The target, a Sel1 domain protein repeat-containing protein from Bartonella australis: MYDYGQGAAQDYPEAVKWYQLAAQQGHALAQHNLGIIHRDGLGAAQNYEAAYMWSIVSLSQQQNFRTLRLRDHVASQLSQKQIARAQKATQLCINSDYKNC

The starting binder, a nanobody (VHH): EVQLQASGGGLVQAGGSLRLSCAASGRTFSINRMAWFRQAPGKEREFVTAINMILGLTSYTDSVKGRFTISRDNAKNTVYLEMNSLKPEDTAVYYCATALNGRQGRTRDLSLYDYWGQGTQVTVSS

Computed backbone of the complex, before any changes:
């Protein structure tokens, strides 16, 4: 378990690197936290499409109500075209076993 | 607690098609992902494809993309592997496997999968 919100702003980029490594190994909580990171711009640029993608990737391994809420929230901020693009990114991420996300 | 029965293998000419099926029984509500692996003579078991039984998301190894299609029938707790444009290098025993809810890790890793079927032989002649 990693605390992405602890410390000064400089801690966020290190936390993101740690979550990225864990997400590539298929850790659903790390994938969820990358979704939050991209929704809120924490140590990475705000990116709702990336947040959407990570929420689906996390859900593909473990159903989680907080992750469902994350997905629904960020989806509400996206156009149909952006959702389609994010779904394509999700398929690439899953098909590459989390290496091309 | 989960039993897997793979079927549909056989002998086919290069360029031909086969359809494999894998039916799950027992505690099937626990299943998250179902996958096909294959093992050619003298080689290690390798990942072919997987499908998430809840979300329908799929993954394929590069050598089968565009030729193989995995699909699911949740009412029957069964997955199918439609294999088209078969090549001699597709010759192998094909195993189905399942990963339960909550298993975390890379989909292509053998250690992710809790239950395995007996396998079905696919032989592609030139």
């Amino acid at each position: 378990m990693y605390d992405y919100g602890q410390g000064a702003a400089q801690d966020y980029p290190e936390a993101v690197k740690w979550y990225q490594l864990a997400a590539q190994q298929g850790h659903a909580l790390a994938q969820h936290n990358l979704g939050i990171i991209h929704r809120d711009g924490l140590g990475a640029a705000q990116n709702y499409e990336a947040a959407y993608m990570w929420s689906i990737v996390s859900l593909s391994q473990q159903q989680n109500f907080r992750t469902l809420r994350l997905r629904d929230h960020v989806a509400s901020q996206l156009s149909q075209k952006q959702i389609a693009r994010a779904q394509k990114a999700t398929q690439l991420c899953i098909n590459s076993d989390y290496k091309n996300c | 607690e989960v039993q897997l029965q793979a079927s549909g293998g056989g002998l086919v000419q290069a360029g031909g098609s086969l359809r494999l099926s894998c039916a799950a029984s027992g505690r099937t509500f626990s299943i998250n992902r179902m996958a096909w692996f294959r093992q050619a003579p003298g080689k290690e078991r390798e990942f072919v494809t997987a499908i998430n039984m809840i979300l329908g998301l799929t993954s394929y190894t590069d050598s089968v993309k565009g030729r193989f299609t995995i699909s699911r029938d949740n009412a029957k707790n069964t997955v199918y592997l439609e294999m088209n444009s078969l090549k001699p290098e597709d010759t192998a025993v094909y195993y189905c496997a399942t990963a339960l809810n909550g298993r975390q890790g890379r989909t292509r890793d053998l250690s992710l999968y809790d239950y395995w079927g007996q396998g079905t032989q696919v032989t592609v002649s030139s």

The site joins three stretches of target helix and loop: Gln24 to Ala28, Ile56 to Gln63, and Thr90 to Lys99. The nanobody's CDR1 meets target Ser60 and Gln61, CDR2 covers target Leu59 and Ile94, and CDR3 reaches from target Gly26 to Asp97. Numbering is sequential along each chain and follows no antibody scheme. All structures and outcomes are computed, and none has been checked by experiment.

Each variant is made from the reference, the best design so far, and compared with it. Only favorable edits are carried forward.

Gly105 to Gln, in CDR3, is computed to be strongly unfavorable. The glycine backbone hydrogen-bonds to target Gly26 and Gln61, whereas the variant cannot be placed reliably on the target. So close an approach may leave no room for a side chain.

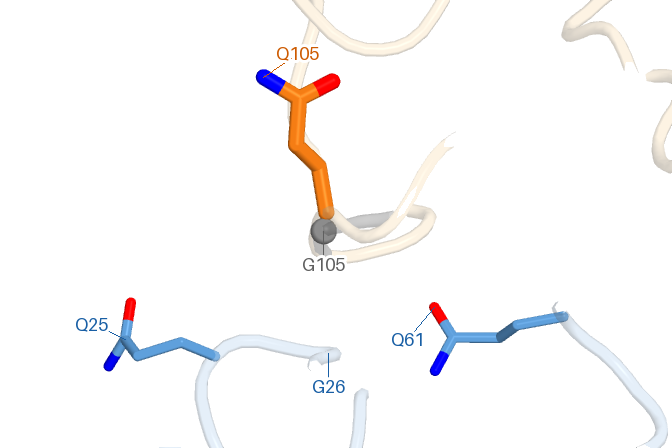
Gly105 to Gln beside target Gln25, Gly26 and Gln61, with the old residue gray, the new orange and the target blue. Each close-up shows one of several predicted models, with close polar atoms joined by dashes; the text follows the consensus of the predictions, so the two can differ.

In CDR1, Arg33 to Asn is computed to be strongly unfavorable. Arginine lies against target Gln61, and with asparagine no dependable complex emerges. The shorter side chain may fail to reach the target or to support neighboring loops.

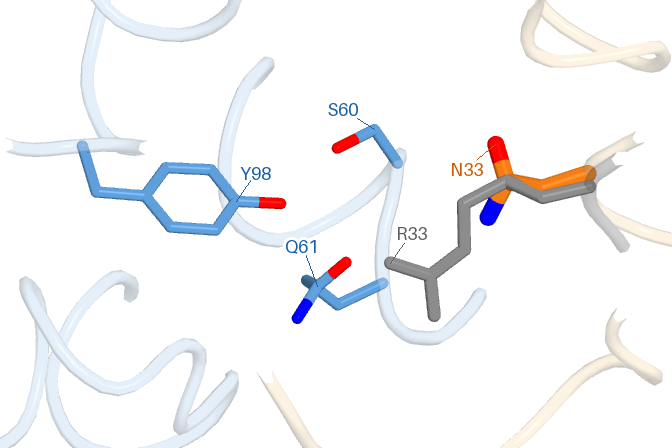
Arg33 to Asn, with target Ser60, Gln61 and Tyr98.

Leu55 to Tyr, in CDR2, is computed to be favorable and enters the reference. The ring keeps leucine's contacts with target Leu59 and Ser60. Binder Leu57 now reaches target Thr90 and binder Thr58 hydrogen-bonds to target Gln91, although binder Asn32 leaves target Gln61. The benefit may come from a better seating of the whole loop.

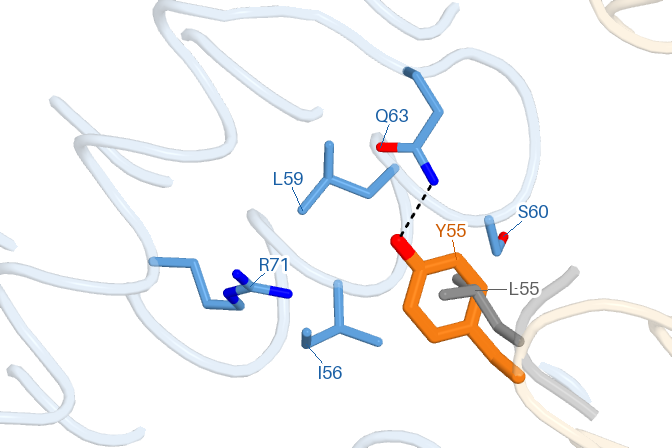
Leu55 to Tyr, with target Leu59, Ser60 and Gln63.

Together, Ile54 to Arg in CDR2 and Asn101 to Asp and Leu110 to Val in CDR3 are computed to be favorable, and all are kept. Arg54 rests against target Gln63, which isoleucine only grazed. Asp101 remains at the fringe, and position 110 has no lasting target contact with either residue. The arginine contact is a plausible cause, but no edit is isolated.

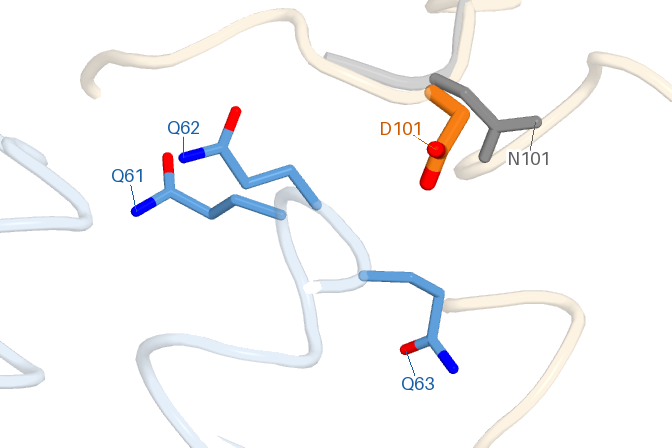
Asn101 to Asp, with target Gln61, Gln62 and Gln63.

A CDR2 variant combining Tyr55 to Phe, Leu57 to Phe and Ser59 to Gln is computed to be unfavorable. Both new rings reach target Ile56, and Gln59 hydrogen-bonds to target Ile94 and Asp97. However, the bond from Tyr55 to target Gln63 disappears, as do those from binder Ser59 and Tyr60 to target Asn95. These polar losses may outweigh the added contact.

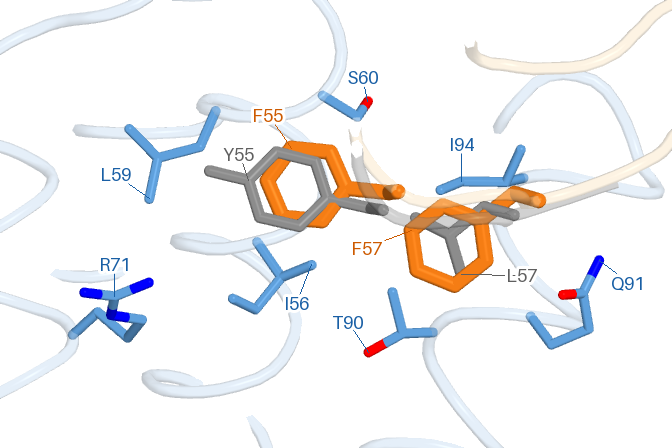
Tyr55 to Phe and Leu57 to Phe, with target Ile56, Leu59 and Ile94.

Met53 to Pro in CDR2, with Gln104 to Tyr and Arg108 to Lys in CDR3, is computed to be strongly unfavorable. Tyr104 leans on target His27, giving up glutamine's hydrogen bonds to target Ala28 and Gln62. Lys108 stays against target Asp97 but lacks arginine's bond to the target Asn95 backbone. Position 53 makes no stable contact, though proline could reshape its loop.

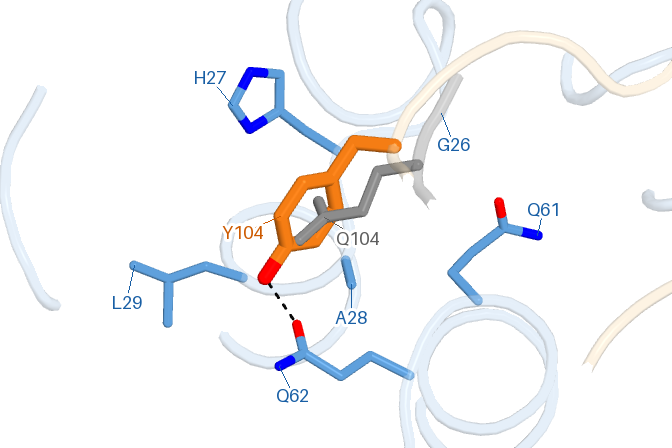
Gln104 to Tyr, with target His27, Ala28 and Gln62.

On its own, Arg108 to Asn is computed to be unfavorable. Asparagine only brushes target Asp97, and neither it nor binder Ser59 bonds to the target Asn95 backbone. It seems too small to cover this patch.

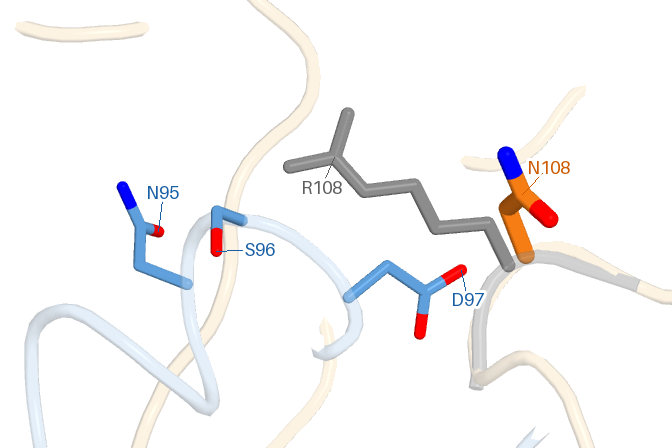
Arg108 to Asn, with target Asn95, Ser96 and Asp97.

For Leu57 to Val, the result is computed to be strongly unfavorable. Valine still meets target Gln91 and Ile94 but falls short of Thr90, and binder Ser59 loses its bond to target Asn95. Hydrophobic character is apparently insufficient without reach.

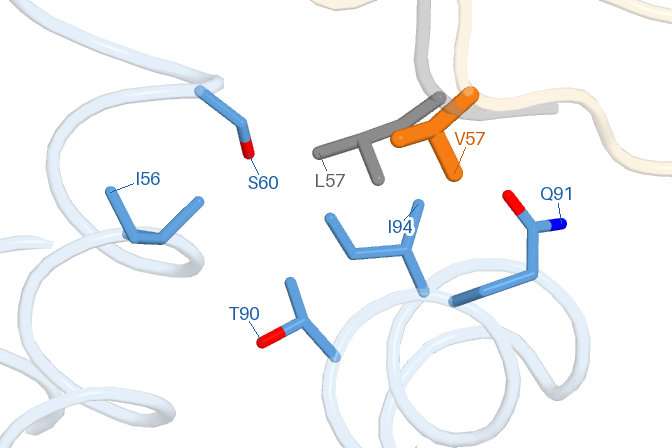
Leu57 to Val, with target Thr90, Gln91 and Ile94.

Asn32 to Tyr, Ser59 to Gly and Gly102 to Ser, one edit in each CDR, are computed to be strongly unfavorable. The original residues hydrogen-bond to the target backbone at Ser60, Asn95 and Gln61, respectively. The variant has no trustworthy bound arrangement, and any of the edits could be responsible.

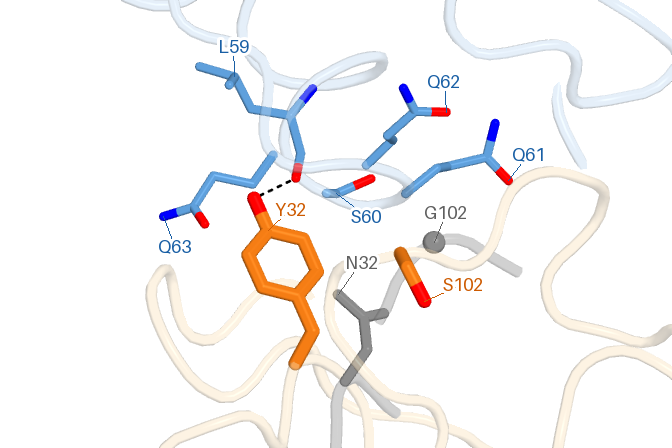
Asn32 to Tyr and Gly102 to Ser, with target Ser60 and Gln61.

The combination of Arg54 to Ile, Asp101 to Glu and Gln104 to Glu is computed to be unfavorable. Position 54 lets go of target Gln63, while Glu101 engages target Gln62 and Gln63. Glu104 retains a bond to target Ala28 and touches target His27, but loses the bond to target Gln62. The closer contact at 101 does not appear to repay the losses.

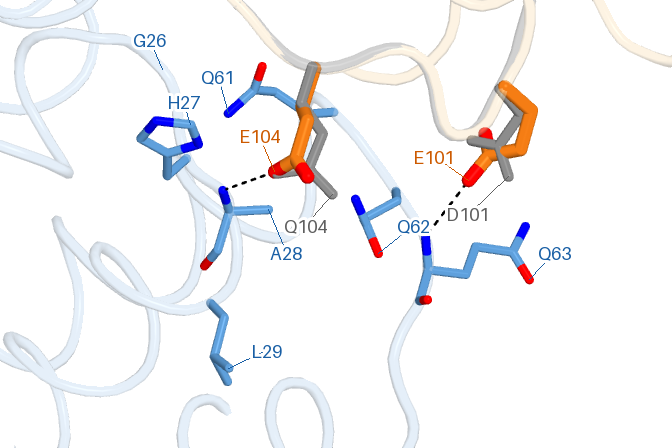
Gln104 to Glu and Asp101 to Glu, with target Ala28, Gln62 and Gln63.

Arg108 to His is computed to be neutral, so arginine stays. Histidine loses the bond to target Asn95 but lies against target Asp97 and bonds to it through the binder backbone. Since histidine is mostly uncharged, a positive charge seems dispensable here.

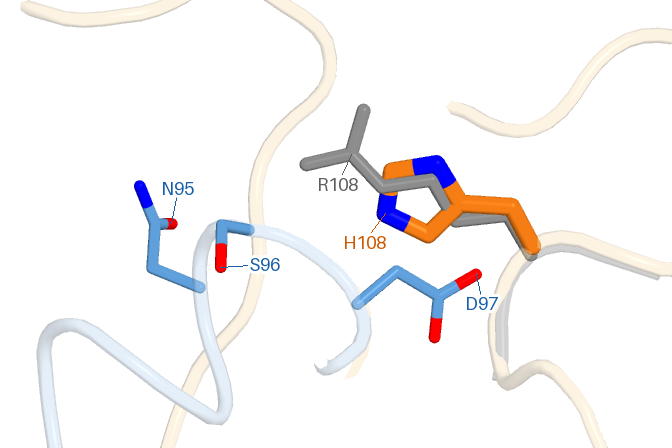
Arg108 to His, with target Asn95, Ser96 and Asp97.

Also in CDR3, Arg103 to Tyr is computed to be strongly unfavorable. Arginine merely skims target Gln61, yet the variant yields no reliable complex. The contacts do not explain this result.

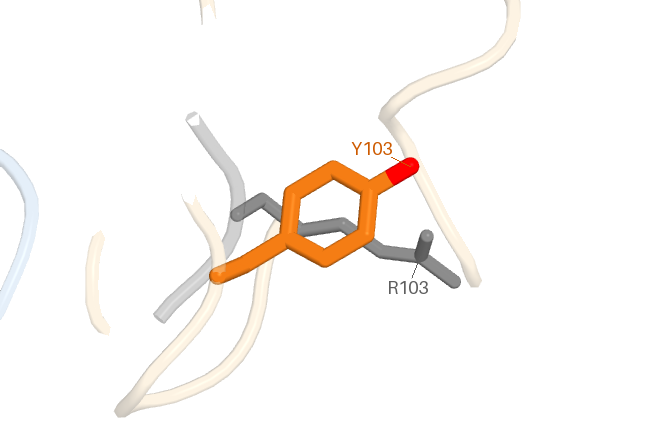
Arg103 to Tyr, with no target residue near enough to draw.

Arg106 to Tyr is computed to be favorable and joins the reference. This CDR3 arginine bonds to the target Gln24 backbone and touches target Asp97, but holds its positive charge near target Lys99. Tyrosine spreads across target Gln25, Asp97 and Tyr98, while binder Gly105 trades its bond with target Gly26 for one with Tyr98. Relief of repulsion and broader packing probably both help.

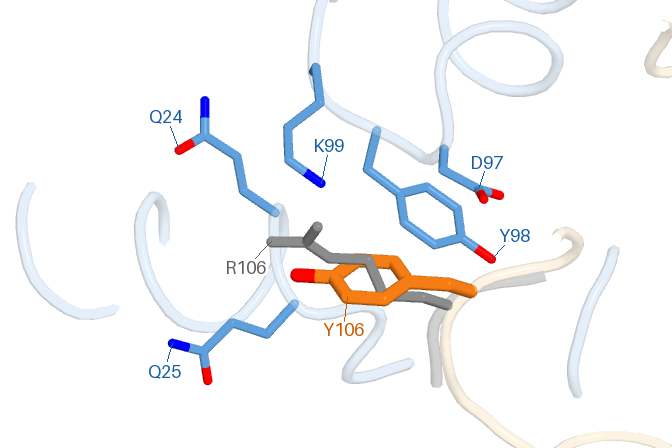
Arg106 to Tyr, with target Gln25, Asp97, Tyr98 and Lys99.

Made alone, Leu57 to Phe is computed to be neutral, and leucine remains. The ring adds target Ile56 to the contacts with Thr90, Gln91 and Ile94. Once that patch is spanned, extra bulk seems to bring little.

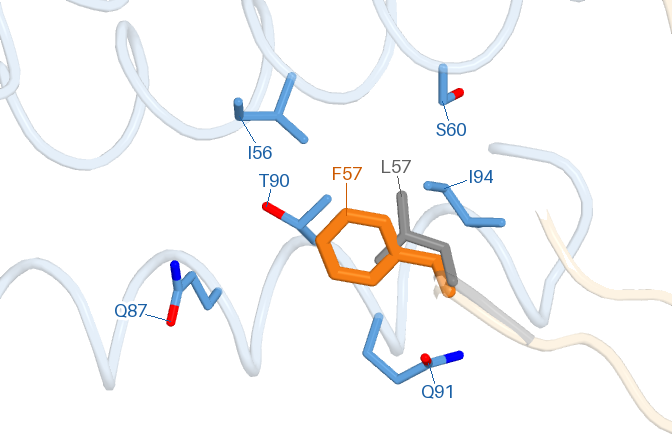
Leu57 to Phe, with target Ile56, Thr90, Gln91 and Ile94.

With Asp101 to Thr, Tyr106 to Ser and Arg108 to Leu, the variant is computed to be strongly unfavorable. Ser106 offers a hydrogen bond to target Asp97 in place of the ring's broad contact. Leu108 still touches that aspartate but forfeits arginine's hydrogen bonds and the salt bridge it makes in this reference. Thr101 has no steady contact, and binder Arg54 and Tyr55 release target Gln63, suggesting a disturbance beyond CDR3.

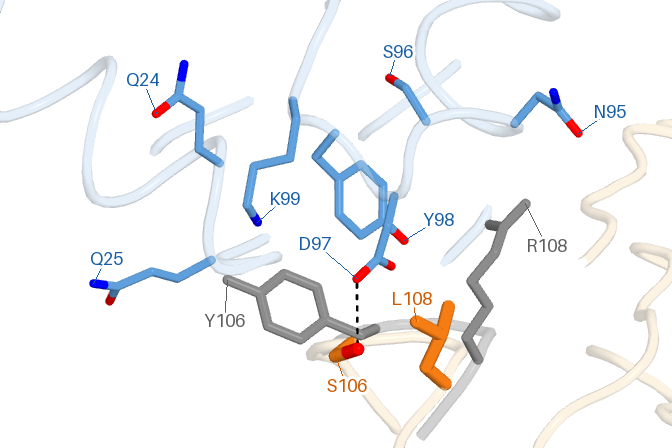
Tyr106 to Ser and Arg108 to Leu, with target Asn95, Asp97 and Tyr98.

Tyr55 to Leu, Asp101 to Asn and Tyr106 to Arg, all returns to starting residues, are computed to be strongly unfavorable. Leu55 lacks the bond to target Gln63, Asn101 stays peripheral, and Arg106 loses target Tyr98 while again approaching target Lys99. This agrees with the earlier gains from each tyrosine.

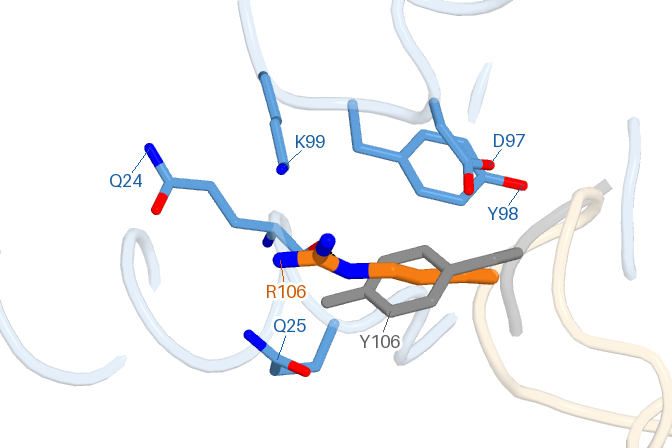
Tyr106 to Arg, with target Gln25, Asp97, Tyr98 and Lys99.

Asp101 to Phe is computed to be strongly unfavorable. Aspartate makes only glancing contact with target Gln61, Gln62 and Gln63, but with phenylalanine the binder finds no convincing placement. A large nonpolar ring may crowd this polar edge or distort CDR3.

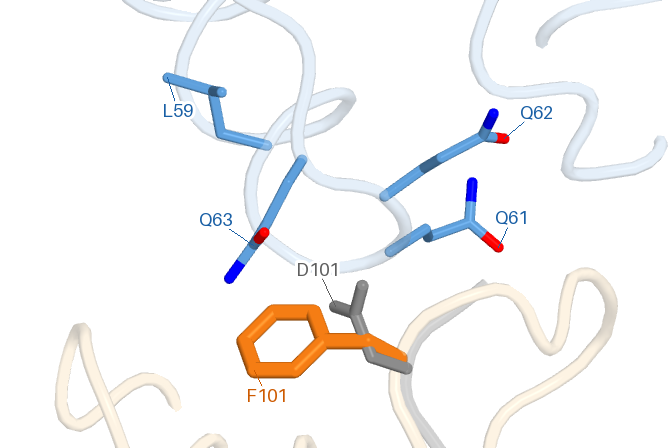
Asp101 to Phe, with target Gln61, Gln62 and Gln63.

Taken together, Arg33 to Tyr, Ser59 to Asn and Thr107 to His are computed to be strongly unfavorable. Position 33 touches the target lightly before and after, and Asn59 gains contacts with target Asn95 and Asp97. His107 loses threonine's backbone and side-chain bonds to that aspartate, and the backbone bond from binder Arg108 goes too. Disruption of this network is a likely cause, though the edits are not separated.

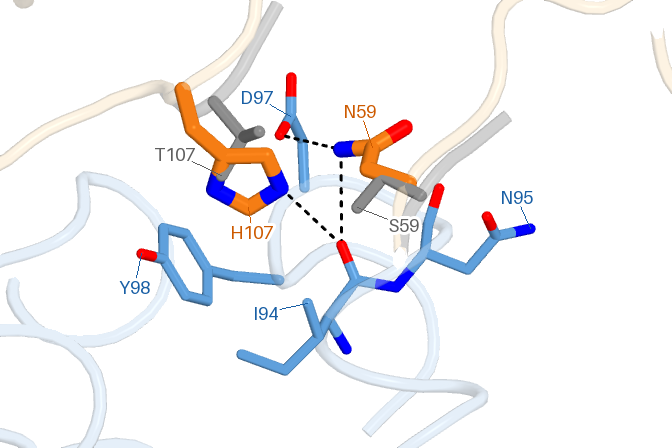
Ser59 to Asn and Thr107 to His, with target Asn95, Asp97 and Tyr98.

Gly105 to Ser is computed to be strongly unfavorable. Glycine's backbone bonds to target Gln61 and Tyr98, and the variant gives no credible complex. As serine fares like glutamine, the position probably needs glycine's small size or backbone freedom.

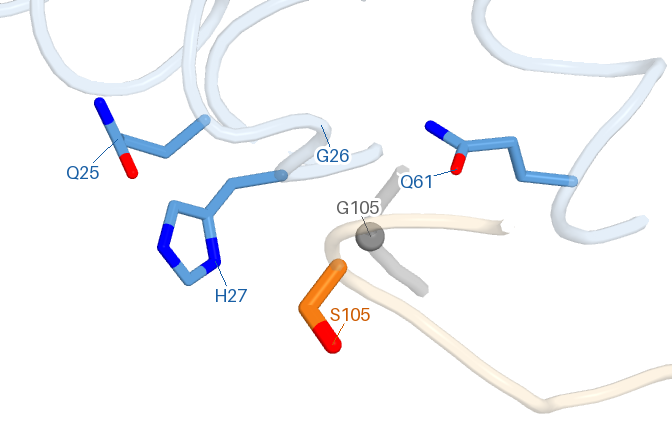
Gly105 to Ser, with target Gln25, Gly26 and Gln61.

The best design overall is the final reference: EVQLQASGGGLVQAGGSLRLSCAASGRTFSINRMAWFRQAPGKEREFVTAINMRYGLTSYTDSVKGRFTISRDNAKNTVYLEMNSLKPEDTAVYYCATALDGRQGYTRDVSLYDYWGQGTQVTVSS

It carries Ile54 to Arg, Leu55 to Tyr, Asn101 to Asp, Arg106 to Tyr and Leu110 to Val. Against the start it is computed to be strongly favorable, and its interface is predicted with confidence.

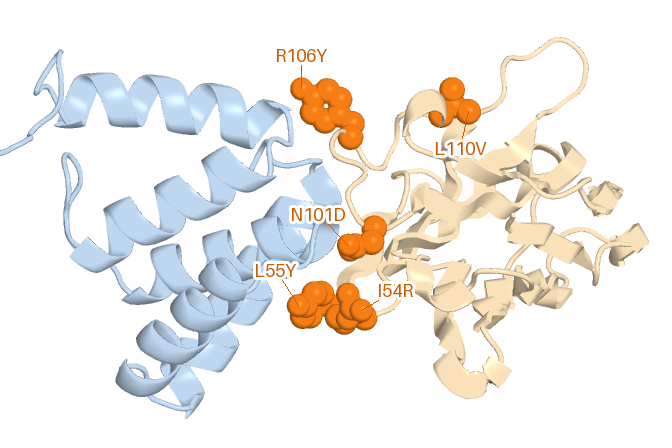
The final complex, with the target pale blue, the binder pale orange and the side chains changed from the start as orange spheres.

The predictions favor a binder with tyrosine at both 55 and 106. The first covers target Leu59 and Ser60 and bonds to Gln63, and the second covers target Gln25, Asp97 and Tyr98 without placing a positive charge beside Lys99. Binder position 57 calls for a hydrophobic side chain with the reach of leucine or phenylalanine, and 108 suits arginine or histidine against target Asp97. Binder Asn32, Gln104 and Thr107 supply hydrogen bonds that appear worth keeping, as does the contact from Arg54, although that evidence comes from combined edits.

The predictions disfavor a side chain at binder Gly105, valine at 57, asparagine at 108 and phenylalanine at 101. They also argue for keeping binder Arg33 and Arg103, which seem to matter more than their light contacts suggest.